The target is a lipoyl domain-containing protein from Comamonadaceae.

Target sequence (its residues carry no prefix): MRRELLVPKLGLTMAEGTLVEWMVKPGDAFRADQSIFVIESEKAATEIPAEADGTLLEITAELGATLAVGTVIGFWDDGAAGAGATAGAPSPPTSAQPPAPA

Starting antibody Fv (H: for heavy, L: for light, each numbered sequentially): VH: EVQLLESGGGLVQPGGSLRLSCAASGFTSKNPTMGWVRQAPGKGLEWVSSINTFLGEIYYADSVKGRFTISRDNSKNTLYLQMNSLRAEDTAVYYCAKLGLIYFGSDSNYWGQGTLVTVSS VL: DIQMTQSPSSLSASVGDRVTITCRASQYIISFLNWYQQKPGKAPKLLIYSASSLASGVPSRFSGSGSGTDFTLTISSLQPEDFATYYCQQGFDDPWTFGQGTKVEIK

Backbone model:
Amino acid sequence: MRRELLVPKLGLTMAEGTLVEWMVKPGDAFRADQSIFVIESEKAATEIPAEADGTLLEITAELGATLAVGTVIGFWDDGAAGAGATAGAPSPPTSAQPPAPA
Amino acid sequence: EVQLLESGGGLVQPGGSLRLSCAASGFTSKNPTMGWVRQAPGKGLEWVSSINTFLGEIYYADSVKGRFTISRDNSKNTLYLQMNSLRAEDTAVYYCAKLGLIYFGSDSNYWGQGTLVTVSS
Amino acid sequence: DIQMTQSPSSLSASVGDRVTITCRASQYIISFLNWYQQKPGKAPKLLIYSASSLASGVPSRFSGSGSGTDFTLTISSLQPEDFATYYCQQGFDDPWTFGQGTKVEIK
Repeated sequence: MRRELLVPKLGLTMAEGTLVEWMVKPGDAFRADQSIFVIESEKAATEIPAEADGTLLEITAELGATLAVGTVIGFWDDGAAGAGATAGAPSPPTSAQPPAPA
Repeated sequence: EVQLLESGGGLVQPGGSLRLSCAASGFTSKNPTMGWVRQAPGKGLEWVSSINTFLGEIYYADSVKGRFTISRDNSKNTLYLQMNSLRAEDTAVYYCAKLGLIYFGSDSNYWGQGTLVTVSS
Repeated sequence: DIQMTQSPSSLSASVGDRVTITCRASQYIISFLNWYQQKPGKAPKLLIYSASSLASGVPSRFSGSGSGTDFTLTISSLQPEDFATYYCQQGFDDPWTFGQGTKVEIK
């Protein structure tokens, strides 16, 4: 199943963080507890671990970008059946524009 | 398959103690964020305590601070809630829960069946 | 703590009705909101995560919408198995908190 990666909230007053490193690349498998990217806040750079095994599919944010908490920075696949349960897969991403609010 | 199994509930007098256990299996992470949620009869859900392993933080509801202690034994994959100085208002079903991390886009939410704690004279 | 206020506290509806439940957060939570269904004697079951994403195995008649502070759960055509209590829960800030619940009853 295709899933989002977001800029996490690392502290009570954190409004944004800087994406400073990816520790995996698109196509790489990763394991639960493996660090997959690094977010820098005013206090420190923090390695962000995966919650589950998966594969990084896509990176959607530039390294060095300062991004608001909750910004989508990439996508990953958990390998579970059931993604795209309707006829036909979701249309390929055709927009460079921000996704509509859910 | 992920499973959470609570045990240790029962009938206890006010001022008494109980230790709840939650045996966890099937998680691929060795450090899931977990906690205890209770529901008094006919009432809503309340987070009682949690261990946020990403931030290394432990939370307690104000109503239980100083009386309840959450702990985890990683070698046994077991979460505990030590409940001391129990009061009638602690009567509830206690659920062990693991919630998925929103920044990871996860619907990995798991709940045990609940264990009933009754505090009564 | 972030307070979560659901409306209504209860409702009566018939099979086939469209049901709408709202949840308001006391502060901005982006889209860090989950919806749960709970039947008597059972643990809560996740329906919607991240405000609008359908959890695995949940029927498509359930949908979520909203962001920021105002969120909605919709059941497009109520079924007999949907009579339950529904809770919203914010996952933005510790402690995670629940709404007070909305009981959906048969009319």

Every structure and effect on binding described here comes from computation, not experiment.

## Trial 1: H:F104M

Problem: H:F104, in CDR-H3, nestles against L5, F30, I36, A50, E51, A52 and W76, and its backbone hydrogen-bonds to W76. What is the predicted effect of H:F104M on binding?

Solution: Strongly positive, and this becomes the baseline. Methionine keeps the hydrogen bond and the packing against L5, I36, A50 and W76, while L:F32 picks up V69. A flexible side chain may fit this hydrophobic patch more comfortably than a rigid ring.

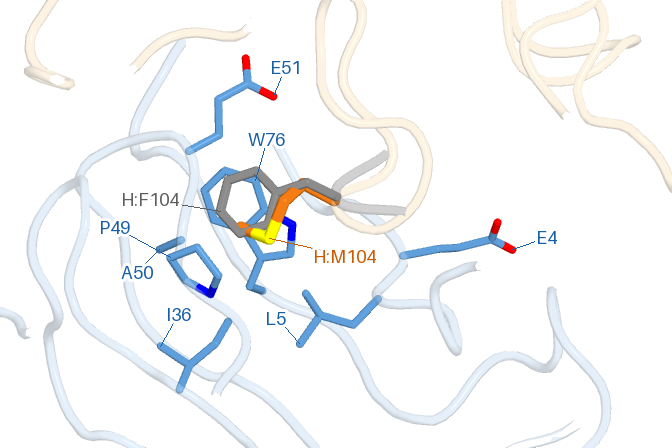
H:F104M, with the old side chain gray, the new one orange, and target residues including L5, I36 and W76 blue. Each close-up shows one of several predicted models, with close polar atoms joined by dashes; the text counts only contacts that most of the models share.

## Trial 2: H:F54L/H:G56L/H:G105Q

Problem: In CDR-H2, H:F54 rests on L10 and P49, while H:G56 has no lasting contact. The backbone of H:G105, in CDR-H3, hydrogen-bonds to R3 and E4. Is the H:F54L/H:G56L/H:G105Q version predicted to bind better than the baseline?

Solution: No, it comes out poorer. H:L54 loses P49, and H:Q105 lies against E4 and L6 but gives up the backbone bond to E4. H:M104 also trades I36 for F30 and E51. Any of these losses could contribute.

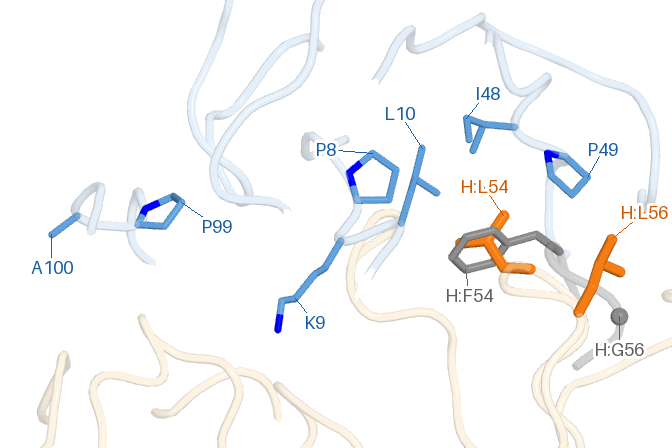
H:F54L/H:G56L, shown with target L10, I48 and P49.

## Trial 3: H:N31S/H:I102L/L:D93L

Problem: H:N31 in CDR-H1 grazes D33, H:I102 in CDR-H3 grazes L6, and L:D93 in CDR-L3 forms a salt bridge with K9. Suppose H:N31S/H:I102L/L:D93L were present. Would predicted binding be poorer?

Solution: Yes, poorer. L:L93 touches K9 but cannot pair with its charge, H:S31 leaves D33, and H:L102 still only brushes L6. The binder shifts, losing hydrogen bonds to D33 and the salt bridge from H:K98 to E51. Extra CDR-H3 packing apparently fails to compensate.

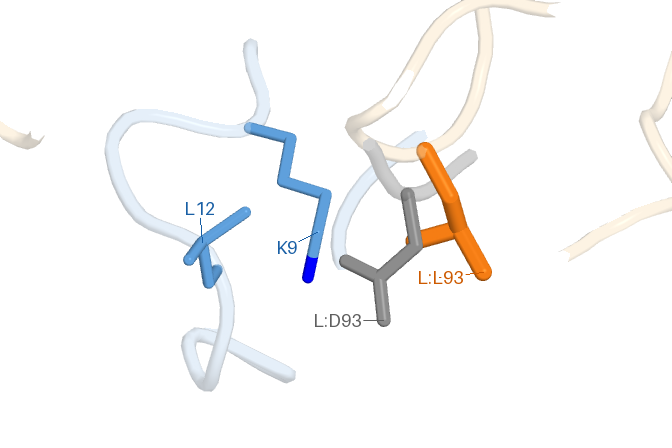
L:D93L, shown with target K9 and L12.

## Trial 4: L:D93L

Problem: This time only L:D93, the salt-bridge partner of K9, changes. Is L:D93L deleterious to predicted binding?

Solution: Yes, deleterious. Leucine again lies against K9, and H:M104 gains contact with E51. The likely cost is leaving the lysine without an acidic partner.

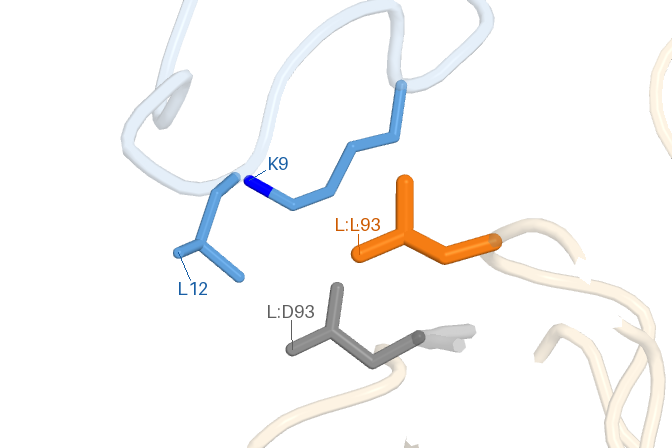
L:D93L alone, with target K9 and L12.

## Trial 5: H:I102F/H:Y103F/H:G105F

Problem: In CDR-H3, H:I102 brushes L6 and H:G105 bonds to R3 and E4. H:Y103 sits against L6, P8 and I48 and hydrogen-bonds to the backbones of L6 and P49. How does H:I102F/H:Y103F/H:G105F affect modelled binding?

Solution: Very negatively. The binder moves, and H:F102 takes over P8, L10, I48 and P49. H:F103 merely skims K9, H:F105 holds nothing, and H:M104 leaves L5 and I36. Together, the phenylalanines seem to pull the loop out of register.

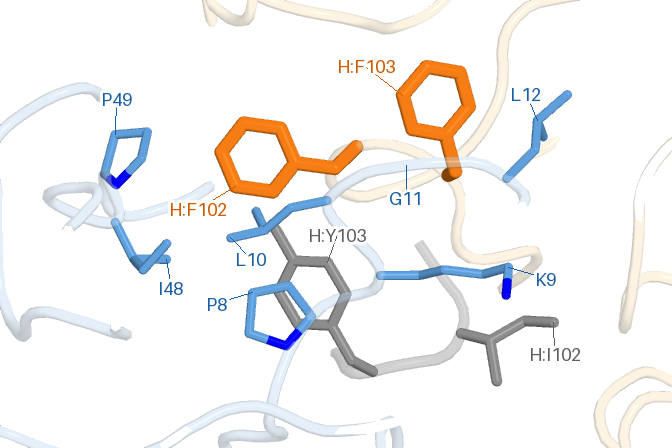
H:I102F/H:Y103F with target P8, L10, I48 and P49, the old binder overlaid on the new pose.

## Trial 6: H:F54W/H:L101G/L:I30R

Problem: H:F54 touches L10 and P49, and L:I30 in CDR-L1 touches V69. H:L101 in CDR-H3 leans on E51 and bonds to it through its backbone. Is H:F54W/H:L101G/L:I30R expected to beat the baseline?

Solution: No, it fares worse. H:W54 adds P8 and L:R30 bonds to the G70 backbone, but H:G101 keeps only its hydrogen bond. The pose changes, breaking polar links to D33, E51 and E4. Removing the leucine may loosen CDR-H3, though that change is not isolated.

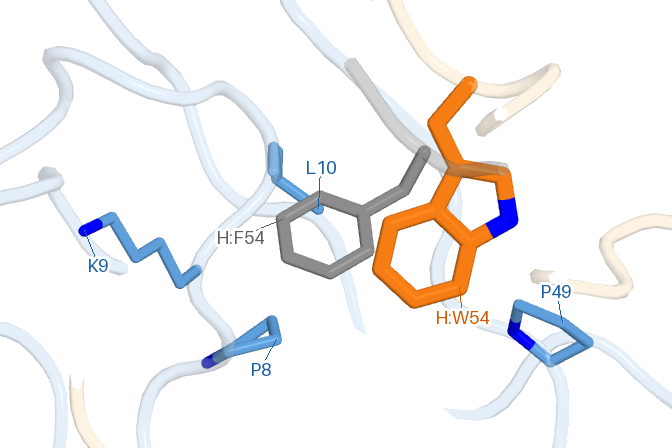
H:F54W with target P8, L10 and P49, the old binder overlaid on the new pose.

## Trial 7: H:D107E

Problem: H:D107 in CDR-H3 forms a salt bridge with R3. Suppose H:D107E lengthened it by one carbon. Would predicted binding suffer?

Solution: Yes. The salt bridge survives, but the binder shifts and H:M104 exchanges I36 for E51. Accommodating the longer acid probably disturbs the loop's fit.

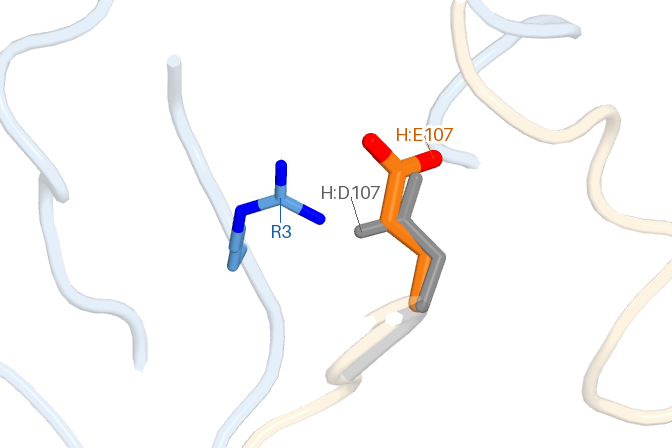
H:D107E with target R3, the old binder overlaid on the new pose.

## Trial 8: H:T28S

Problem: H:T28 in CDR-H1 makes glancing contact with A32, D33, E51, A52 and D53. Is H:T28S, which removes a methyl group, harmful to computed binding?

Solution: Yes, severely. Serine touches and hydrogen-bonds to D33, but H:S29 loses its own bond there. H:G105 also loses its E4 bond, and L:F32 leaves V69. The branched threonine may help shape CDR-H1.

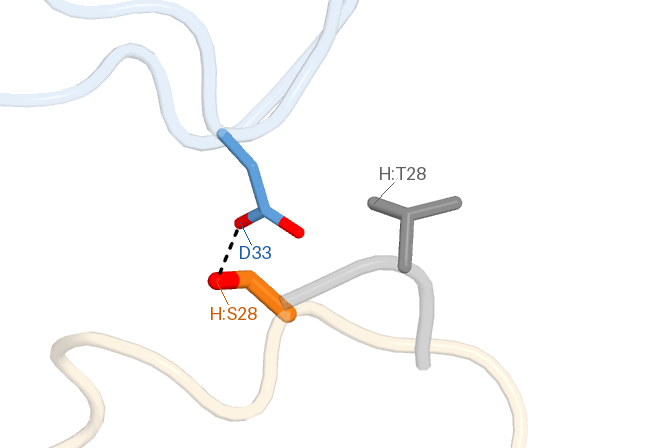
H:T28S with target D33, the old binder overlaid on the new pose.

## Trial 9: H:N31S

Problem: H:N31, also in CDR-H1, only just reaches D33. What is the predicted effect of H:N31S alone?

Solution: Strongly negative. Serine has no stable contact, and the binder repositions. H:E57 reaches G11 and L12, but the E4 backbone bond, the R3 salt bridge and the contact between L:I30 and V69 disappear. Asparagine's faint contact cannot explain so much, which suggests a structural role.

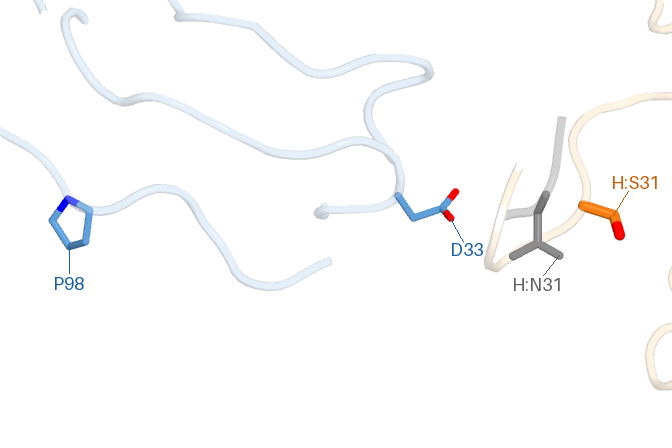
H:N31S, shown with target D33 and P98.

## Trial 10: H:S108D/L:I30D/L:F92L

Problem: H:S108 in CDR-H3 skims E51, L:I30 rests on V69, and L:F92 in CDR-L3 rests on K9. Does H:S108D/L:I30D/L:F92L make a better predicted binder than the baseline?

Solution: No, a poorer one. H:D108 puts a negative charge beside E51, the pose moves, and H:S106 loses its hydrogen bond to that glutamate. Repulsion is a plausible cause, but L:D30 also abandons V69 and L:L92 hardly reaches K9.

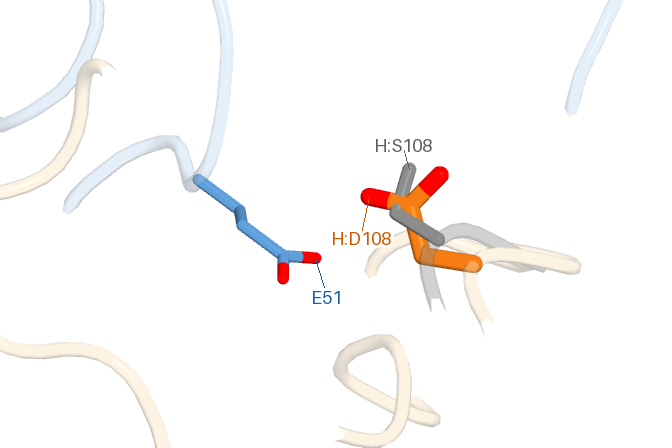
H:S108D, shown with target E51.

## Trial 11: H:F54M

Problem: The CDR-H2 ring of H:F54 covers L10 and P49. With H:F54M in place, would modelled binding be weaker?

Solution: Yes, weaker. Methionine keeps both contacts and adds I48, although L:F32 loses V69. The local contacts don't explain the drop, but perhaps a flat ring suits this surface better.

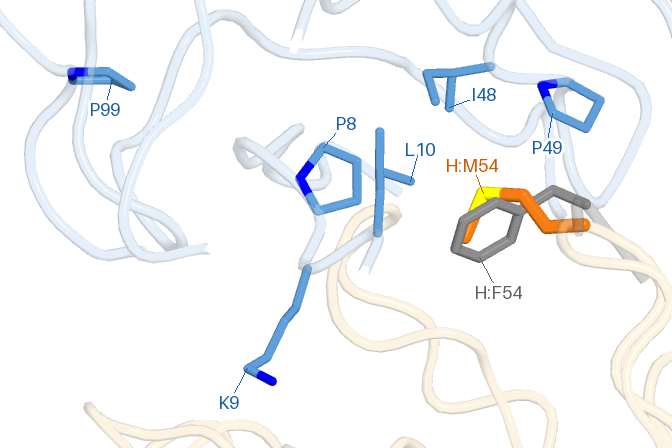
H:F54M, shown with target L10, I48 and P49.

## Trial 12: L:Y49S

Problem: The framework residue L:Y49 lightly touches M1 and R3. Is L:Y49S predicted to be deleterious?

Solution: Yes. Serine has no steady hold on the target, and the binder shifts, with H:M104 gaining F30 and E51. The tyrosine's bulk may help support the binding loops.

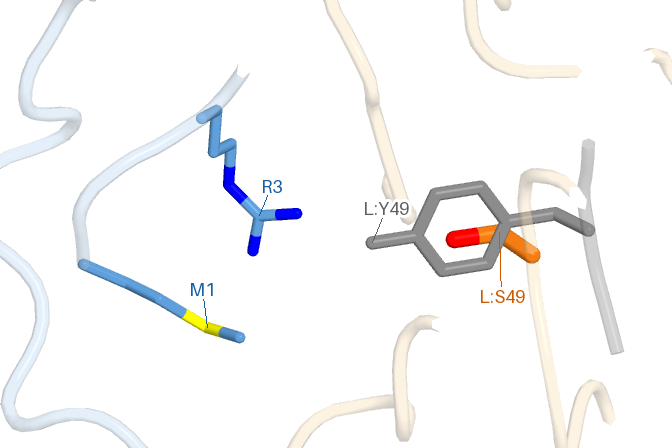
L:Y49S, shown with target M1 and R3.

## Trial 13: H:E57N/H:I102V/H:Y103T

Problem: H:E57 in CDR-H2 has no stable contact and H:I102 brushes L6, whereas H:Y103 engages L6, P8, I48 and P49. What does H:E57N/H:I102V/H:Y103T do to predicted binding?

Solution: It weakens it greatly. No reliable pose emerges, so new contacts cannot be assigned. Losing the tyrosine is the natural suspect, since threonine lacks its reach, but the other changes may contribute.

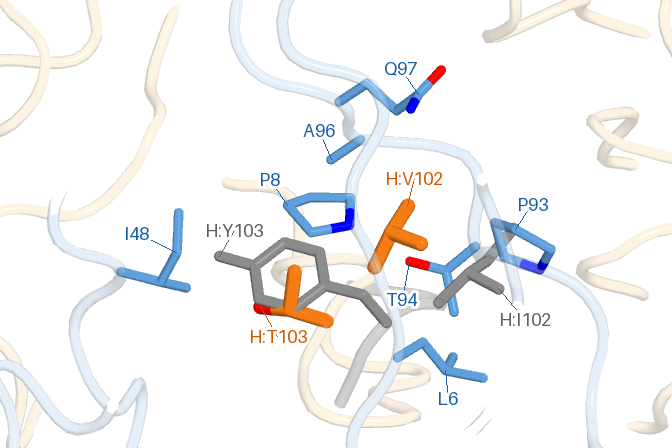
H:I102V/H:Y103T, shown with target L6, P8 and I48.

## Trial 14: H:S108N/L:F92D/L:D93L

Problem: H:S108 skims E51, while in CDR-L3, L:F92 leans on K9 and L:D93 pairs with its charge. Is the H:S108N/L:F92D/L:D93L version expected to bind better than the baseline?

Solution: Yes, and all three changes carry forward. H:N108 still skims E51, L:D92 has no lasting contact, and L:L93 grazes P8, K9 and L10. The neighboring L:D94 now forms the salt bridge with K9, and H:M104 gains E51. That handover probably explains why L:D93L is tolerated here, though no single change can claim the improvement.

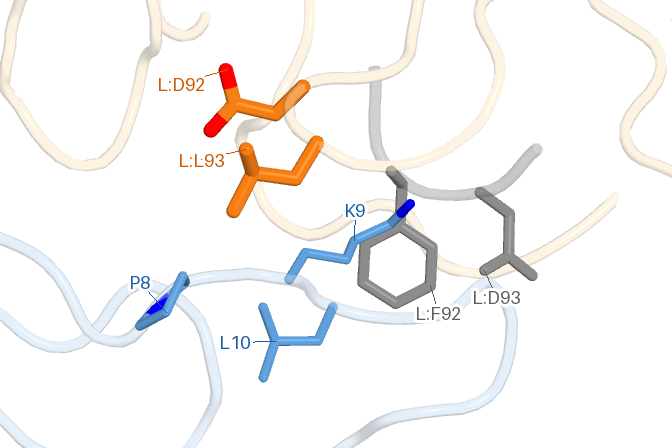
L:F92D/L:D93L with target P8, K9 and L10, the old binder overlaid on the new pose.

## Trial 15: H:T33V/H:E57Q/H:I102L

Problem: Neither H:T33 in CDR-H1 nor H:E57 in CDR-H2 consistently touches the target, and H:I102 only brushes L6. Suppose H:T33V/H:E57Q/H:I102L were added. Would predicted binding be poorer?

Solution: No, better, and this becomes the baseline. H:Q57 hydrogen-bonds to the L10 backbone, and the pose adjusts so that H:Y59 meets L12 and L:D94 presses against K9. H:V33 and H:L102 gain no contacts. The added grip on the K9 to L12 loop may be the reason, although indirect effects remain possible.

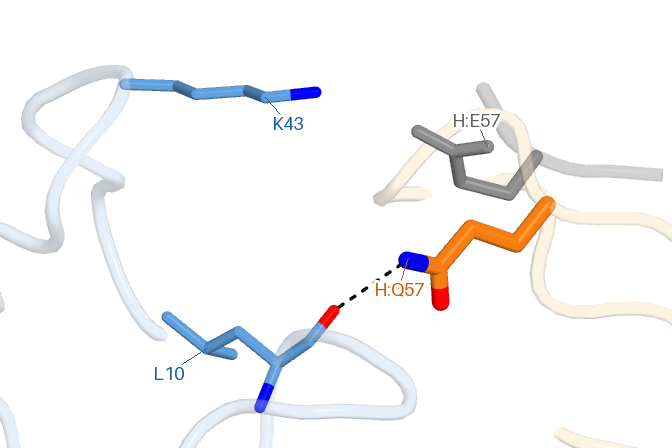
H:E57Q, shown with target L10 and K43.

## Trial 16: H:F54W/L:I30R/L:A55G

Problem: H:F54 now rests on P49 and L:I30 on V69, while L:A55 in CDR-L2 has no stable contact. Is H:F54W/L:I30R/L:A55G deleterious to computed binding?

Solution: No, it is about neutral, and the baseline stays. H:W54 adds I48, L:R30 trades V69 for G70 and T71, and H:M104 loses E51. Gains and losses seem to cancel. This points toward H:L101G as the trouble in trial 6, though the baselines differ.

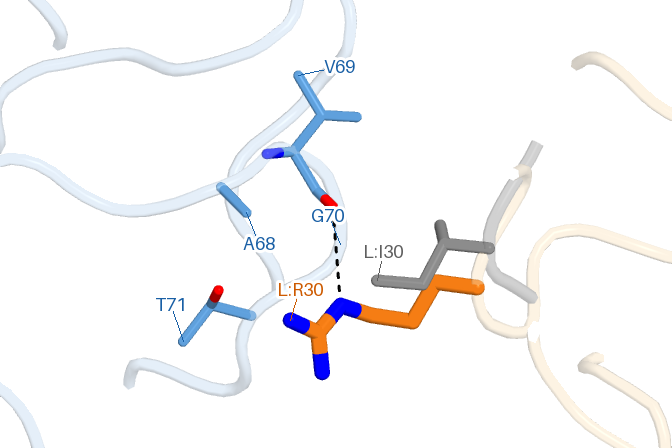
L:I30R, shown with target V69, G70 and T71.

## What this target wants

The best design comes from trial 15 and is predicted to bind far better than the start. It carries H:T33V/H:E57Q/H:I102L/H:M104's change from phenylalanine together with H:S108N/L:F92D/L:D93L.

Final sequence: VH: EVQLLESGGGLVQPGGSLRLSCAASGFTSKNPVMGWVRQAPGKGLEWVSSINTFLGQIYYADSVKGRFTISRDNSKNTLYLQMNSLRAEDTAVYYCAKLGLLYMGSDNNYWGQGTLVTVSS VL: DIQMTQSPSSLSASVGDRVTITCRASQYIISFLNWYQQKPGKAPKLLIYSASSLASGVPSRFSGSGSGTDFTLTISSLQPEDFATYYCQQGDLDPWTFGQGTKVEIK

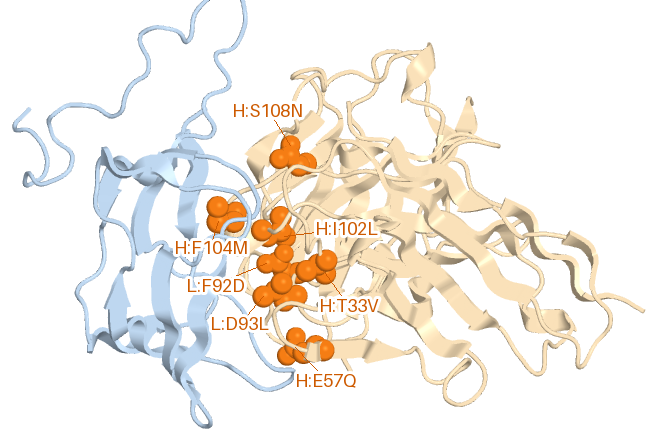
The final complex, with the target pale blue, the binder pale orange, and side chains that differ from the start as orange spheres.

The predictions favor an interface built around CDR-H3. Methionine at H:104 suits the hydrophobic patch around L5, I36 and W76, and is the only gain traced to a single change. Beside it, tyrosine at H:103 and glycine at H:105 pair with the target's backbone at L6 and E4. A short acid at H:107 meets R3, while H:K98, H:L101 and H:S106 hold E51.

Around that core, the models favor hydrogen bonds from H:S29 and H:K30 to D33, an aromatic ring at H:54 against P49, and an acidic CDR-L3 partner for K9, whether L:D93 or L:D94. The best design also bonds H:Q57 to L10, covers L12 with H:Y59 and L:P95, and covers V69 with L:I30 and L:F32.

The predictions argue against leaving K9 unpaired, lengthening H:D107, or trimming H:T28, H:N31 or L:Y49 to serine, however slight their contacts look. With less certainty, because these changes come in combinations, they also disfavor bulk at H:105, shrinking H:L101 or H:Y103, and an acid at H:108 beside E51.